Mutating an antibody Fv against flagellar protein FliT

The helical site on FliT from Bacillales poses a mixed chemical problem: exposed aliphatic and aromatic side chains lie among amides and charged groups. A binder has to cover the nonpolar surface while replacing the water that nearby polar groups give up.

Target sequence: MGHVLDLFQDLINECTSVQEEIHKLNSLESDLKTKKLVLQSAANLSSNQSDIEYFHSEIQKVYIEQQRVTKEKAQQQMRYRDLVRRVNVIETVAKQFEQKE

Starting Fv: VH: EVQLQQSGAELVKPGASVKISCKASGYISEDDAFNWVKQSRGKSLEWIGYIITEDGKANYNQRFKGKATLTVDKSSSTAYIQLNSLTSEDSAVYYCARSLGPIASILDYWGQGTSVTVSS VL: DIVMTQTTSSLSASLGDRVTISCRASQDISSRLNWYQQKPDGTVKLLLYYASSLHSGVPSRFSGSGSGTDYSLTISNLEPEDIATYYCQQFNSNPLTFGGGTKLEIK

Backbone model:
Amino acid sequence: MGHVLDLFQDLINECTSVQEEIHKLNSLESDLKTKKLVLQSAANLSSNQSDIEYFHSEIQKVYIEQQRVTKEKAQQQMRYRDLVRRVNVIETVAKQFEQKE
Amino acid sequence: EVQLQQSGAELVKPGASVKISCKASGYISEDDAFNWVKQSRGKSLEWIGYIITEDGKANYNQRFKGKATLTVDKSSSTAYIQLNSLTSEDSAVYYCARSLGPIASILDYWGQGTSVTVSS
Amino acid sequence: DIVMTQTTSSLSASLGDRVTISCRASQDISSRLNWYQQKPDGTVKLLLYYASSLHSGVPSRFSGSGSGTDYSLTISNLEPEDIATYYCQQFNSNPLTFGGGTKLEIK
Repeated sequence: MGHVLDLFQDLINECTSVQEEIHKLNSLESDLKTKKLVLQSAANLSSNQSDIEYFHSEIQKVYIEQQRVTKEKAQQQMRYRDLVRRVNVIETVAKQFEQKE
Repeated sequence: EVQLQQSGAELVKPGASVKISCKASGYISEDDAFNWVKQSRGKSLEWIGYIITEDGKANYNQRFKGKATLTVDKSSSTAYIQLNSLTSEDSAVYYCARSLGPIASILDYWGQGTSVTVSS
Repeated sequence: DIVMTQTTSSLSASLGDRVTISCRASQDISSRLNWYQQKPDGTVKLLLYYASSLHSGVPSRFSGSGSGTDYSLTISNLEPEDIATYYCQQFNSNPLTFGGGTKLEIK
């Protein structure tokens, strides 16, 4: 029983940690969206070819980072879902052992 | 950090219906459950039921079957409770609370509560 | 339904005191018991889950114990922010049920 409770607590703590990481990724995703809009506006308002090229280069960097953040968020969401499933499985198994005793 | 924001206080007439919302900020998995809890003035807490975000399947305390209807909108991470055929006995504060699915019913994050007053 | 009984409805204590709040279930709940704090403004927070596990961010002066049908919440070194009503809740079987609450006042 003590070992089961330790595992249960560890899984719940890990759920909390992953959820916080997803929150950080959501914030970063929002920041990148804003940055892209600002750079697009700057490129559109520029008449200097060198500045236009600079802004488009920065937009490309933001696009690459957006792809990275999207992939990482999906991985963390999958991990969270697995942790929640494992919490419920462990409780189900614990009840079964208690009934046999 | 998960925060649950509920809609504002309701003053309604007997026989009417009311719908209370509970919006989650932060990440809520489709496997998480939104629970609803009633607290009548100066009294203990009564569990109404839960709804699973993924499939919208609800489980009700038998005492609230026919009184409460639970729904959820996955895209906005918002759960709802509709209370029908209101009487003065339905006057209470209604809380939503999150749990990690239907079996380990640990209510780890709570909304601020929504006061419903049924005036005769 | 599992009936949860908190026989003490109101409790007075001084700052710095240790208090123990009791909760009894009408049947064995195998430590499937949570403790909640409700502040006077209505704010509800989880303190402990599974009888004795401390929820994230909760001060270590809160502790839980018990098994079977008899459980307790202990608050050591009372602080002014501990003015609240404390509820136990079982999750051994549906419907989930709560105790009647124990209101803690600081004298």

Every structure and verdict here comes from computation, with no affinity measured. Numbering runs sequentially along each chain, not by an antibody scheme. Binder residues are marked heavy or light, and unmarked residues belong to FliT.

Round 1. With light S31→Y/S53→L, the variant is predicted to outperform the starting design as a binder. In CDR-L1, light S31 has no stable contact, whereas the tyrosine reaches M1. In CDR-L2, light S53 only grazes Q9, whereas the leucine rests against L5 and Q9. Heavy L100 gains I12, while heavy A104 and heavy I106 leave F8. The larger side chains probably help by covering nonpolar surface near the target's N-terminus, though their shares cannot be separated. Both carry forward in the running best.

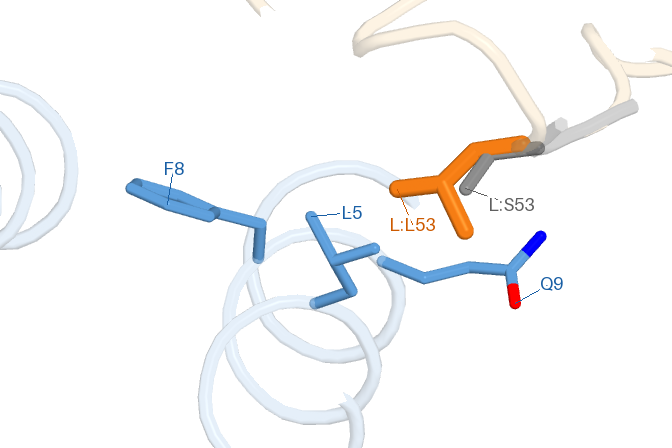
Light S53→L beside L5, F8 and Q9, with the old side chain gray, the new one orange and target residues blue. Throughout, dashed lines are the polar contacts of just the one model drawn; the text goes by what most predictions agree on, which may be fewer bonds.

Round 2. Light Y31→A/Y50→E is expected to lower affinity sharply. In the running best, light Y31 covers M1, and light Y50 in CDR-L2 lies against L5 and F8 while hydrogen bonding to E91. The variant cannot be placed reliably, so its contacts are unknown. Removing two rings and bringing a carboxylate near E91 are both plausible costs. Neither mutation is kept.

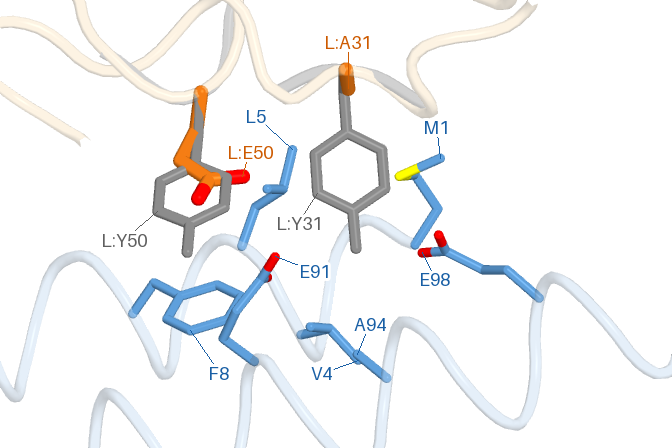
Light Y31→A/Y50→E laid onto the earlier pose, with M1, L5, F8 and E91 among the residues drawn.

Round 3. For the binder carrying heavy A104→T and light R32→N/L53→F, predicted association is strongly disfavored relative to the running best. Beforehand, heavy A104 in CDR-H3 bonds to N88 through its backbone, light R32 in CDR-L1 forms salt bridges with E91 and E98, and light L53 meets L5 and Q9. No trustworthy pose emerges afterward. Losing the positive charge is a reasonable suspect, but it is not isolated, and all three are dropped.

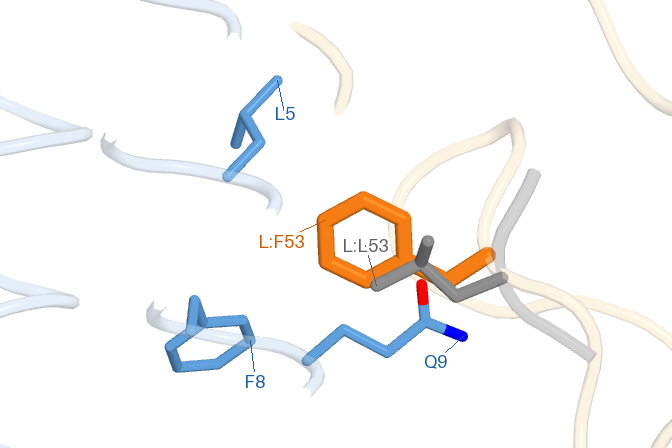
Light L53→F with L5, F8 and Q9.

Round 4. If heavy L100→F and light R32→K go ahead, the running best is predicted to remain the better binder. Heavy L100 in CDR-H3 sits against I12 and V84, and light R32 pairs with E91 and E98. The variant docks differently: the phenylalanine meets Q40, H56 and I59, and the lysine bonds to the backbone of N44. These contacts apparently do not make up for the original ones, and either mutation could drive the move.

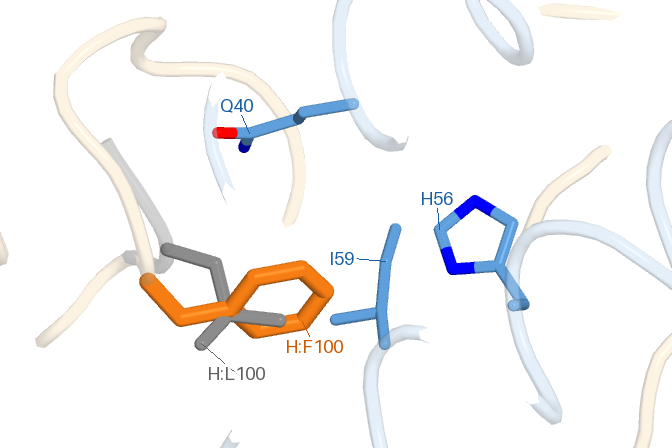
Heavy L100→F near Q40, H56 and I59, with the old binder laid onto the new pose.

Round 5. Heavy G26→D/G101→S with light H55→R is expected to raise affinity. Both glycines only skim the target. In CDR-H1, heavy D26 now rests on H23 and hydrogen bonds to H23 and N26; in CDR-H3, heavy S101 bonds to N88. Light position 55 makes no lasting contact before or after. The new polar pairings may outweigh the loss of backbone bonds from heavy Y27 to Q19 and heavy A104 to N88, and of heavy L100's contact with I12. All three mutations carry forward.

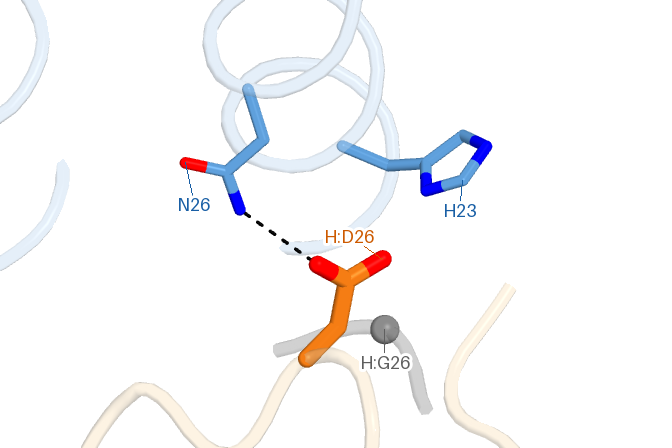
Heavy G26→D with H23 and N26.

Round 6. For the binder carrying heavy A104→V, modelled association is favored over the running best. The alanine hardly reaches V87, while the valine fits against both V87 and E91. Heavy E1 also gains a backbone bond to H23. This lone mutation earns the credit, probably because its extra methyl groups fill space beside V87 and the aliphatic stem of E91. It joins the running best.

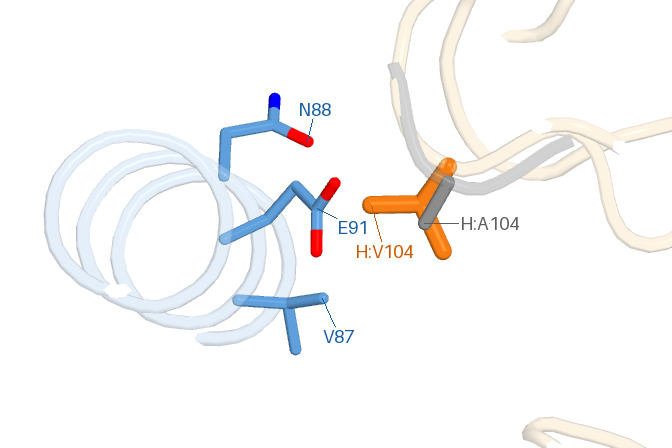
Heavy A104→V with V87, N88 and E91.

Round 7. Against heavy R98→W with light S56→I, the running best is predicted to stay the better binder. Heavy R98 in CDR-H3 hydrogen bonds to Q19 and Y80, which the tryptophan merely brushes. In CDR-L2, the isoleucine turns a marginal approach to N13 and T16 into packing. Heavy D31 gains a bond to N88, but heavy D26 loses its bond to H23, and light Y31 loses the L5 and E98 contacts it has by now acquired. Added packing seems a poor trade for these interactions.

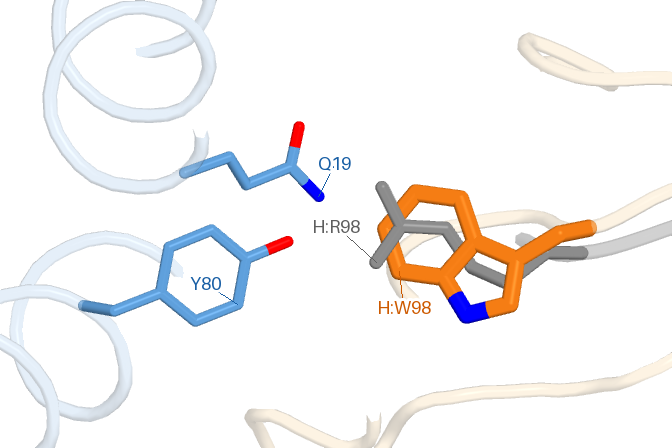
Heavy R98→W with Q19 and Y80.

Round 8. Heavy S101→G/I103→V with light Y50→P is expected to lower affinity greatly. Glycine gives up the hydrogen bond to N88, although the valine in CDR-H3 keeps the isoleucine's contact there and adds E91. Proline touches F8 and Q9 but lacks the tyrosine's L5 packing and E91 bond. Heavy L100 also leaves V84, and light L53 leaves L5. The glycine and proline look the likelier causes, and the set is discarded.

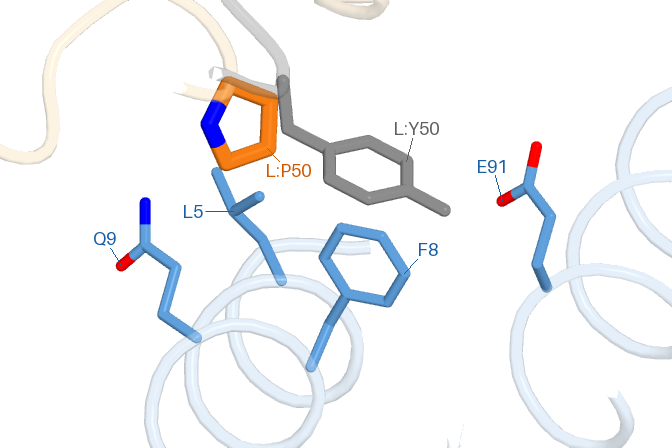
Light Y50→P with L5, F8, Q9 and E91.

Round 9. With light R32→K alone, computed association is strongly disfavored relative to the running best. The lysine retains the salt bridges to E91 and E98 but not the arginine's packing against K95. Hydrogen bonds from light Y31 to E98 and from the light N92 backbone to K95 also vanish. Charge alone therefore appears insufficient, and the broad, flat guanidinium group may organize the neighboring contacts. Arginine stays.

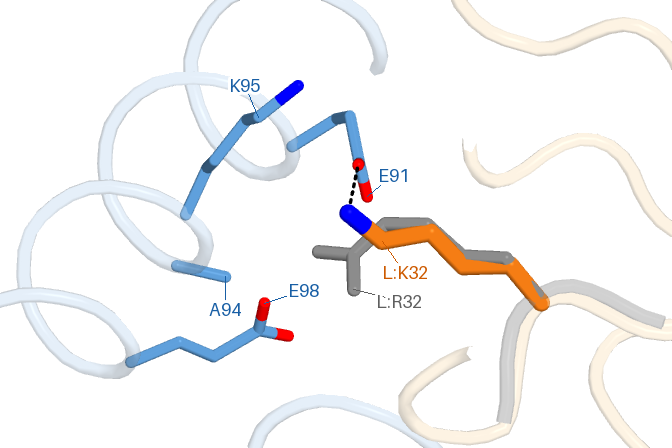
Light R32→K with E91, A94, K95 and E98.

Round 10. If heavy L100→G/I106→L goes ahead, the running best is expected to keep its lead in binding. Glycine exchanges packing on V84 for backbone hydrogen bonds with T16, and heavy position 106, also in CDR-H3, loses its faint touch on I12. The pose shifts, adding contacts around H23 and N26 while breaking the bonds from heavy R98 to Q19 and Y80 and from heavy S101 to N88. Heavy L100 may help hold the loop in register, which would also fit round 4.

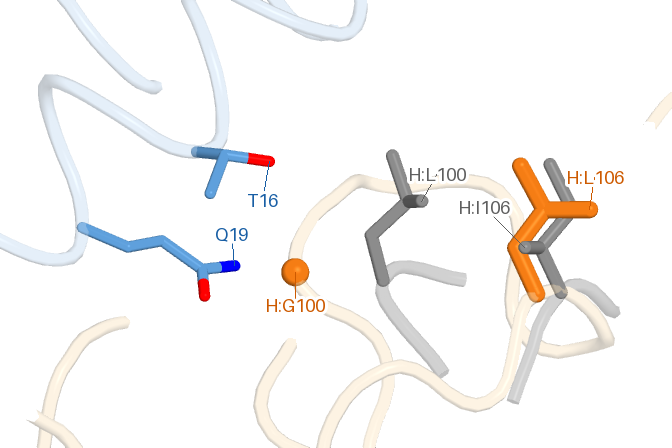
Heavy L100→G/I106→L near T16 and Q19, with the old binder laid onto the new pose.

Round 11. Heavy D26→S/S101→M with light L54→F is expected to weaken binding substantially. The serine still touches H23 but bonds to neither H23 nor N26. Methionine replaces the N88 hydrogen bond with packing on V84 and N88, and heavy L100 loses V84, perhaps through crowding. In CDR-L2, light position 54 goes from grazing Q9 to a backbone bond with it, and heavy E30 gains a salt bridge to R81. These gains apparently fall short, and nothing is kept.

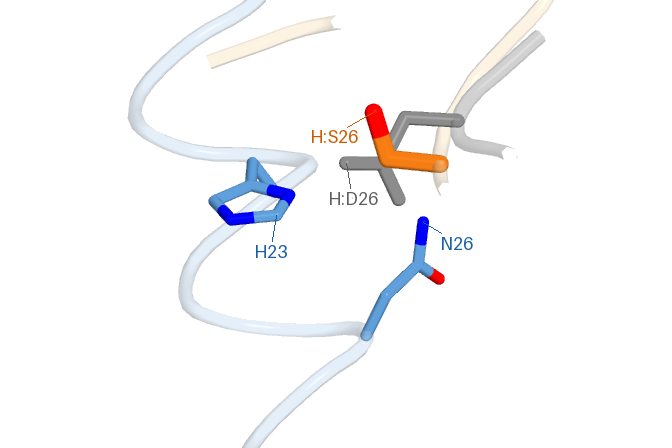
Heavy D26→S with H23 and N26.

Round 12. For the binder carrying heavy D26→T, predicted association is on par with the running best. Threonine gives up H23 and N26 and only skirts Q19, but hydrogen bonds appear from the heavy Y27 backbone to Q19 and from heavy D32 to Y80. CDR-H1 seems able to compensate, which points suspicion in round 11 toward the other two mutations. The aspartate is retained.

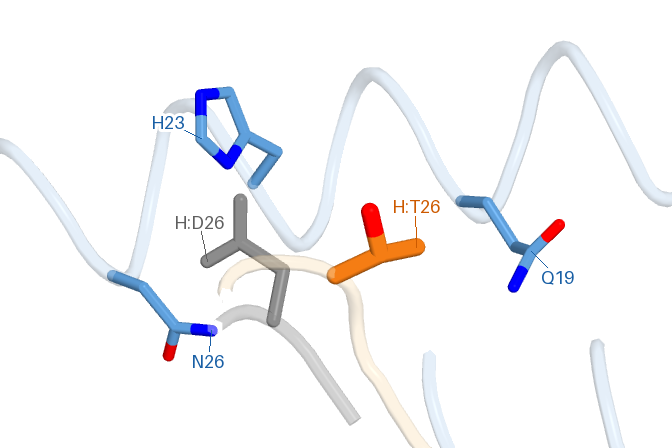
Heavy D26→T with Q19, H23 and N26.

Round 13. Set against light Y31→S/R32→K/L53→T, the running best is predicted to remain by far the better binder. The original residues together engage M1, L5, Q9, E91, K95 and E98, while the variant has no dependable pose to inspect. The lysine is already costly alone, and smaller polar residues at the other two positions probably uncover the nonpolar patch as well.

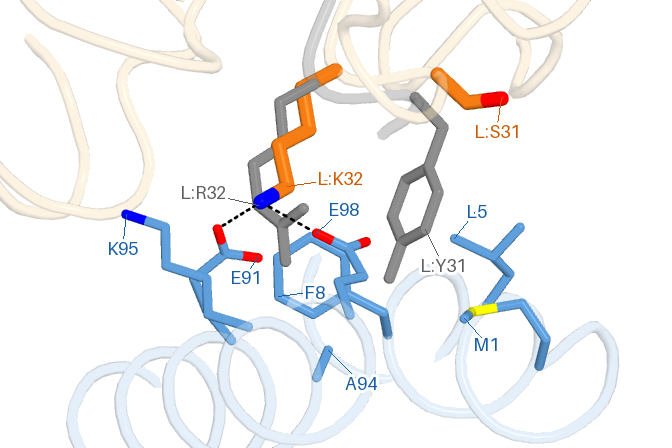
Light Y31→S/R32→K with target residues including M1, L5, E91, K95 and E98.

Round 14. Heavy E30→Y/I103→P with light Y31→N is expected to reduce affinity severely. Heavy position 30 in CDR-H1 holds no steady contact either way. Proline loosens the packing on N88 and may distort CDR-H3. Asparagine loses the tyrosine's hold on M1, L5 and E98, and light R32 stops packing against E91. A new backbone bond from light L54 to Q9 seems small compensation, and the mutations are dropped.

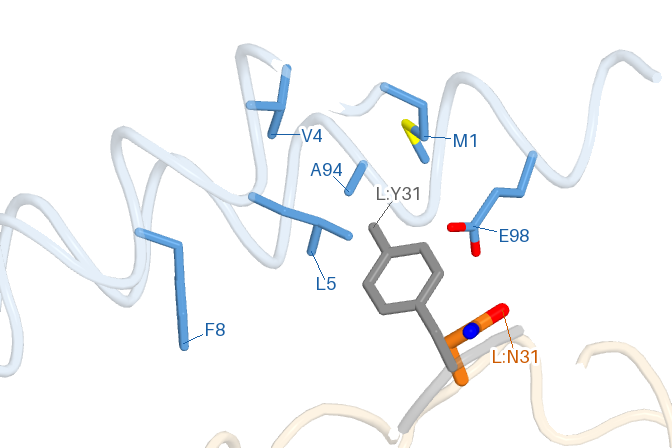
Light Y31→N with M1, V4, L5, F8, A94 and E98.

Round 15. With heavy D26→L/D32→L, modelled association is about level with the running best, which stays unchanged. Heavy L26 trades the H23 and N26 bonds for packing on Q19, joined by heavy V2. Heavy position 32 in CDR-H1 loses only a slight touch on Y80, and light Y31 lets go of L5 and E98. The new packing may offset the losses, again suggesting a tolerant edge of the interface.

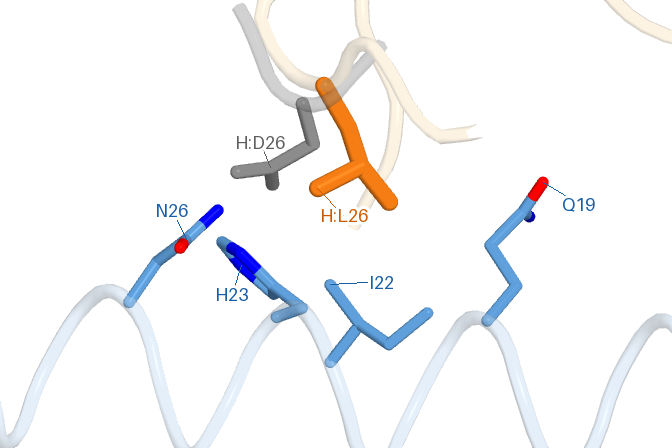
Heavy D26→L with Q19, I22, H23 and N26.

Round 16. If light Y50→H/S52→F goes ahead, the running best is predicted to bind better than the variant. Histidine keeps L5 and F8 but loses the E91 bond. Nearby in CDR-L2, phenylalanine settles on L5, which the serine scarcely reaches, while light Y31 loses M1, L5 and E98. Packing grows elsewhere on F8, Q19 and Y80, but the new ring may be competing with light Y31 for space. Neither mutation is kept.

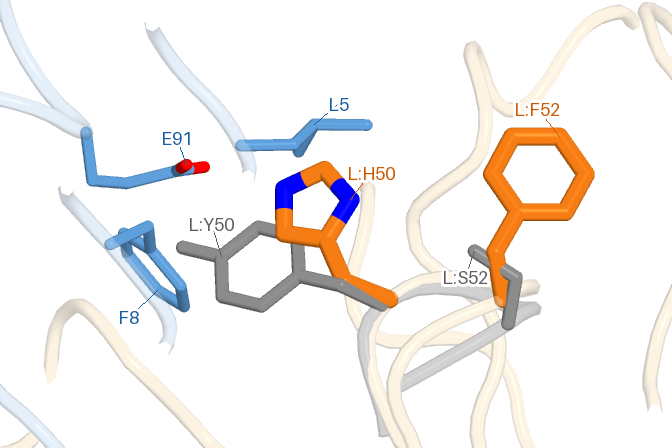
Light Y50→H/S52→F with L5, F8 and E91.

The best design overall comes from round 6 and carries heavy G26→D/G101→S/A104→V and light S31→Y/S53→L/H55→R. It is predicted to bind far better than the start, with moderate confidence in the modelled interface.

Final Fv: VH: EVQLQQSGAELVKPGASVKISCKASDYISEDDAFNWVKQSRGKSLEWIGYIITEDGKANYNQRFKGKATLTVDKSSSTAYIQLNSLTSEDSAVYYCARSLSPIVSILDYWGQGTSVTVSS VL: DIVMTQTTSSLSASLGDRVTISCRASQDISYRLNWYQQKPDGTVKLLLYYASLLRSGVPSRFSGSGSGTDYSLTISNLEPEDIATYYCQQFNSNPLTFGGGTKLEIK

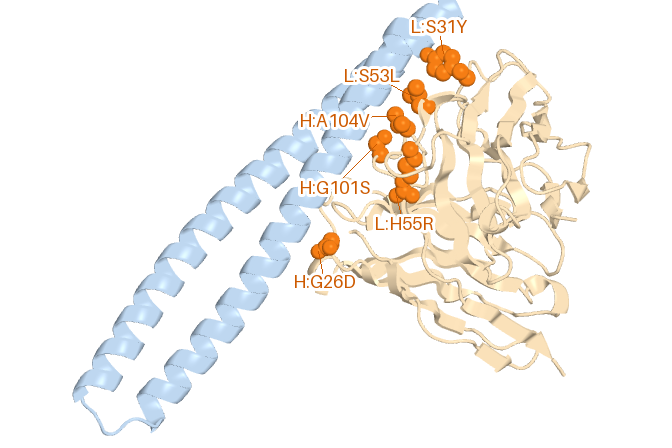
The final complex, with FliT pale blue, the binder pale orange and side chains that differ from the start as orange spheres.

The predictions favor a light chain that covers M1, L5 and F8 while bonding to the adjacent glutamates. Tyrosines at light 31 and 50 do both jobs, and leucine at light 53 extends the cover. Light 32 calls for arginine against E91, K95 and E98. In the heavy chain, they favor arginine at 98 for Q19 and Y80, leucine at 100 for V84, a small hydrogen-bonding residue at 101 and isoleucine at 103 for N88, and valine at 104 for V87 and E91. Of these preferences, only light R32 and heavy V104 rest on single mutations; the others are inferred from combinations. Heavy 26 is more permissive, accepting aspartate, threonine or leucine.

The predictions argue against treating lysine as a substitute for light R32, shrinking the light-chain tyrosines, or trading the hydrogen bonds of CDR-H3 for bulk.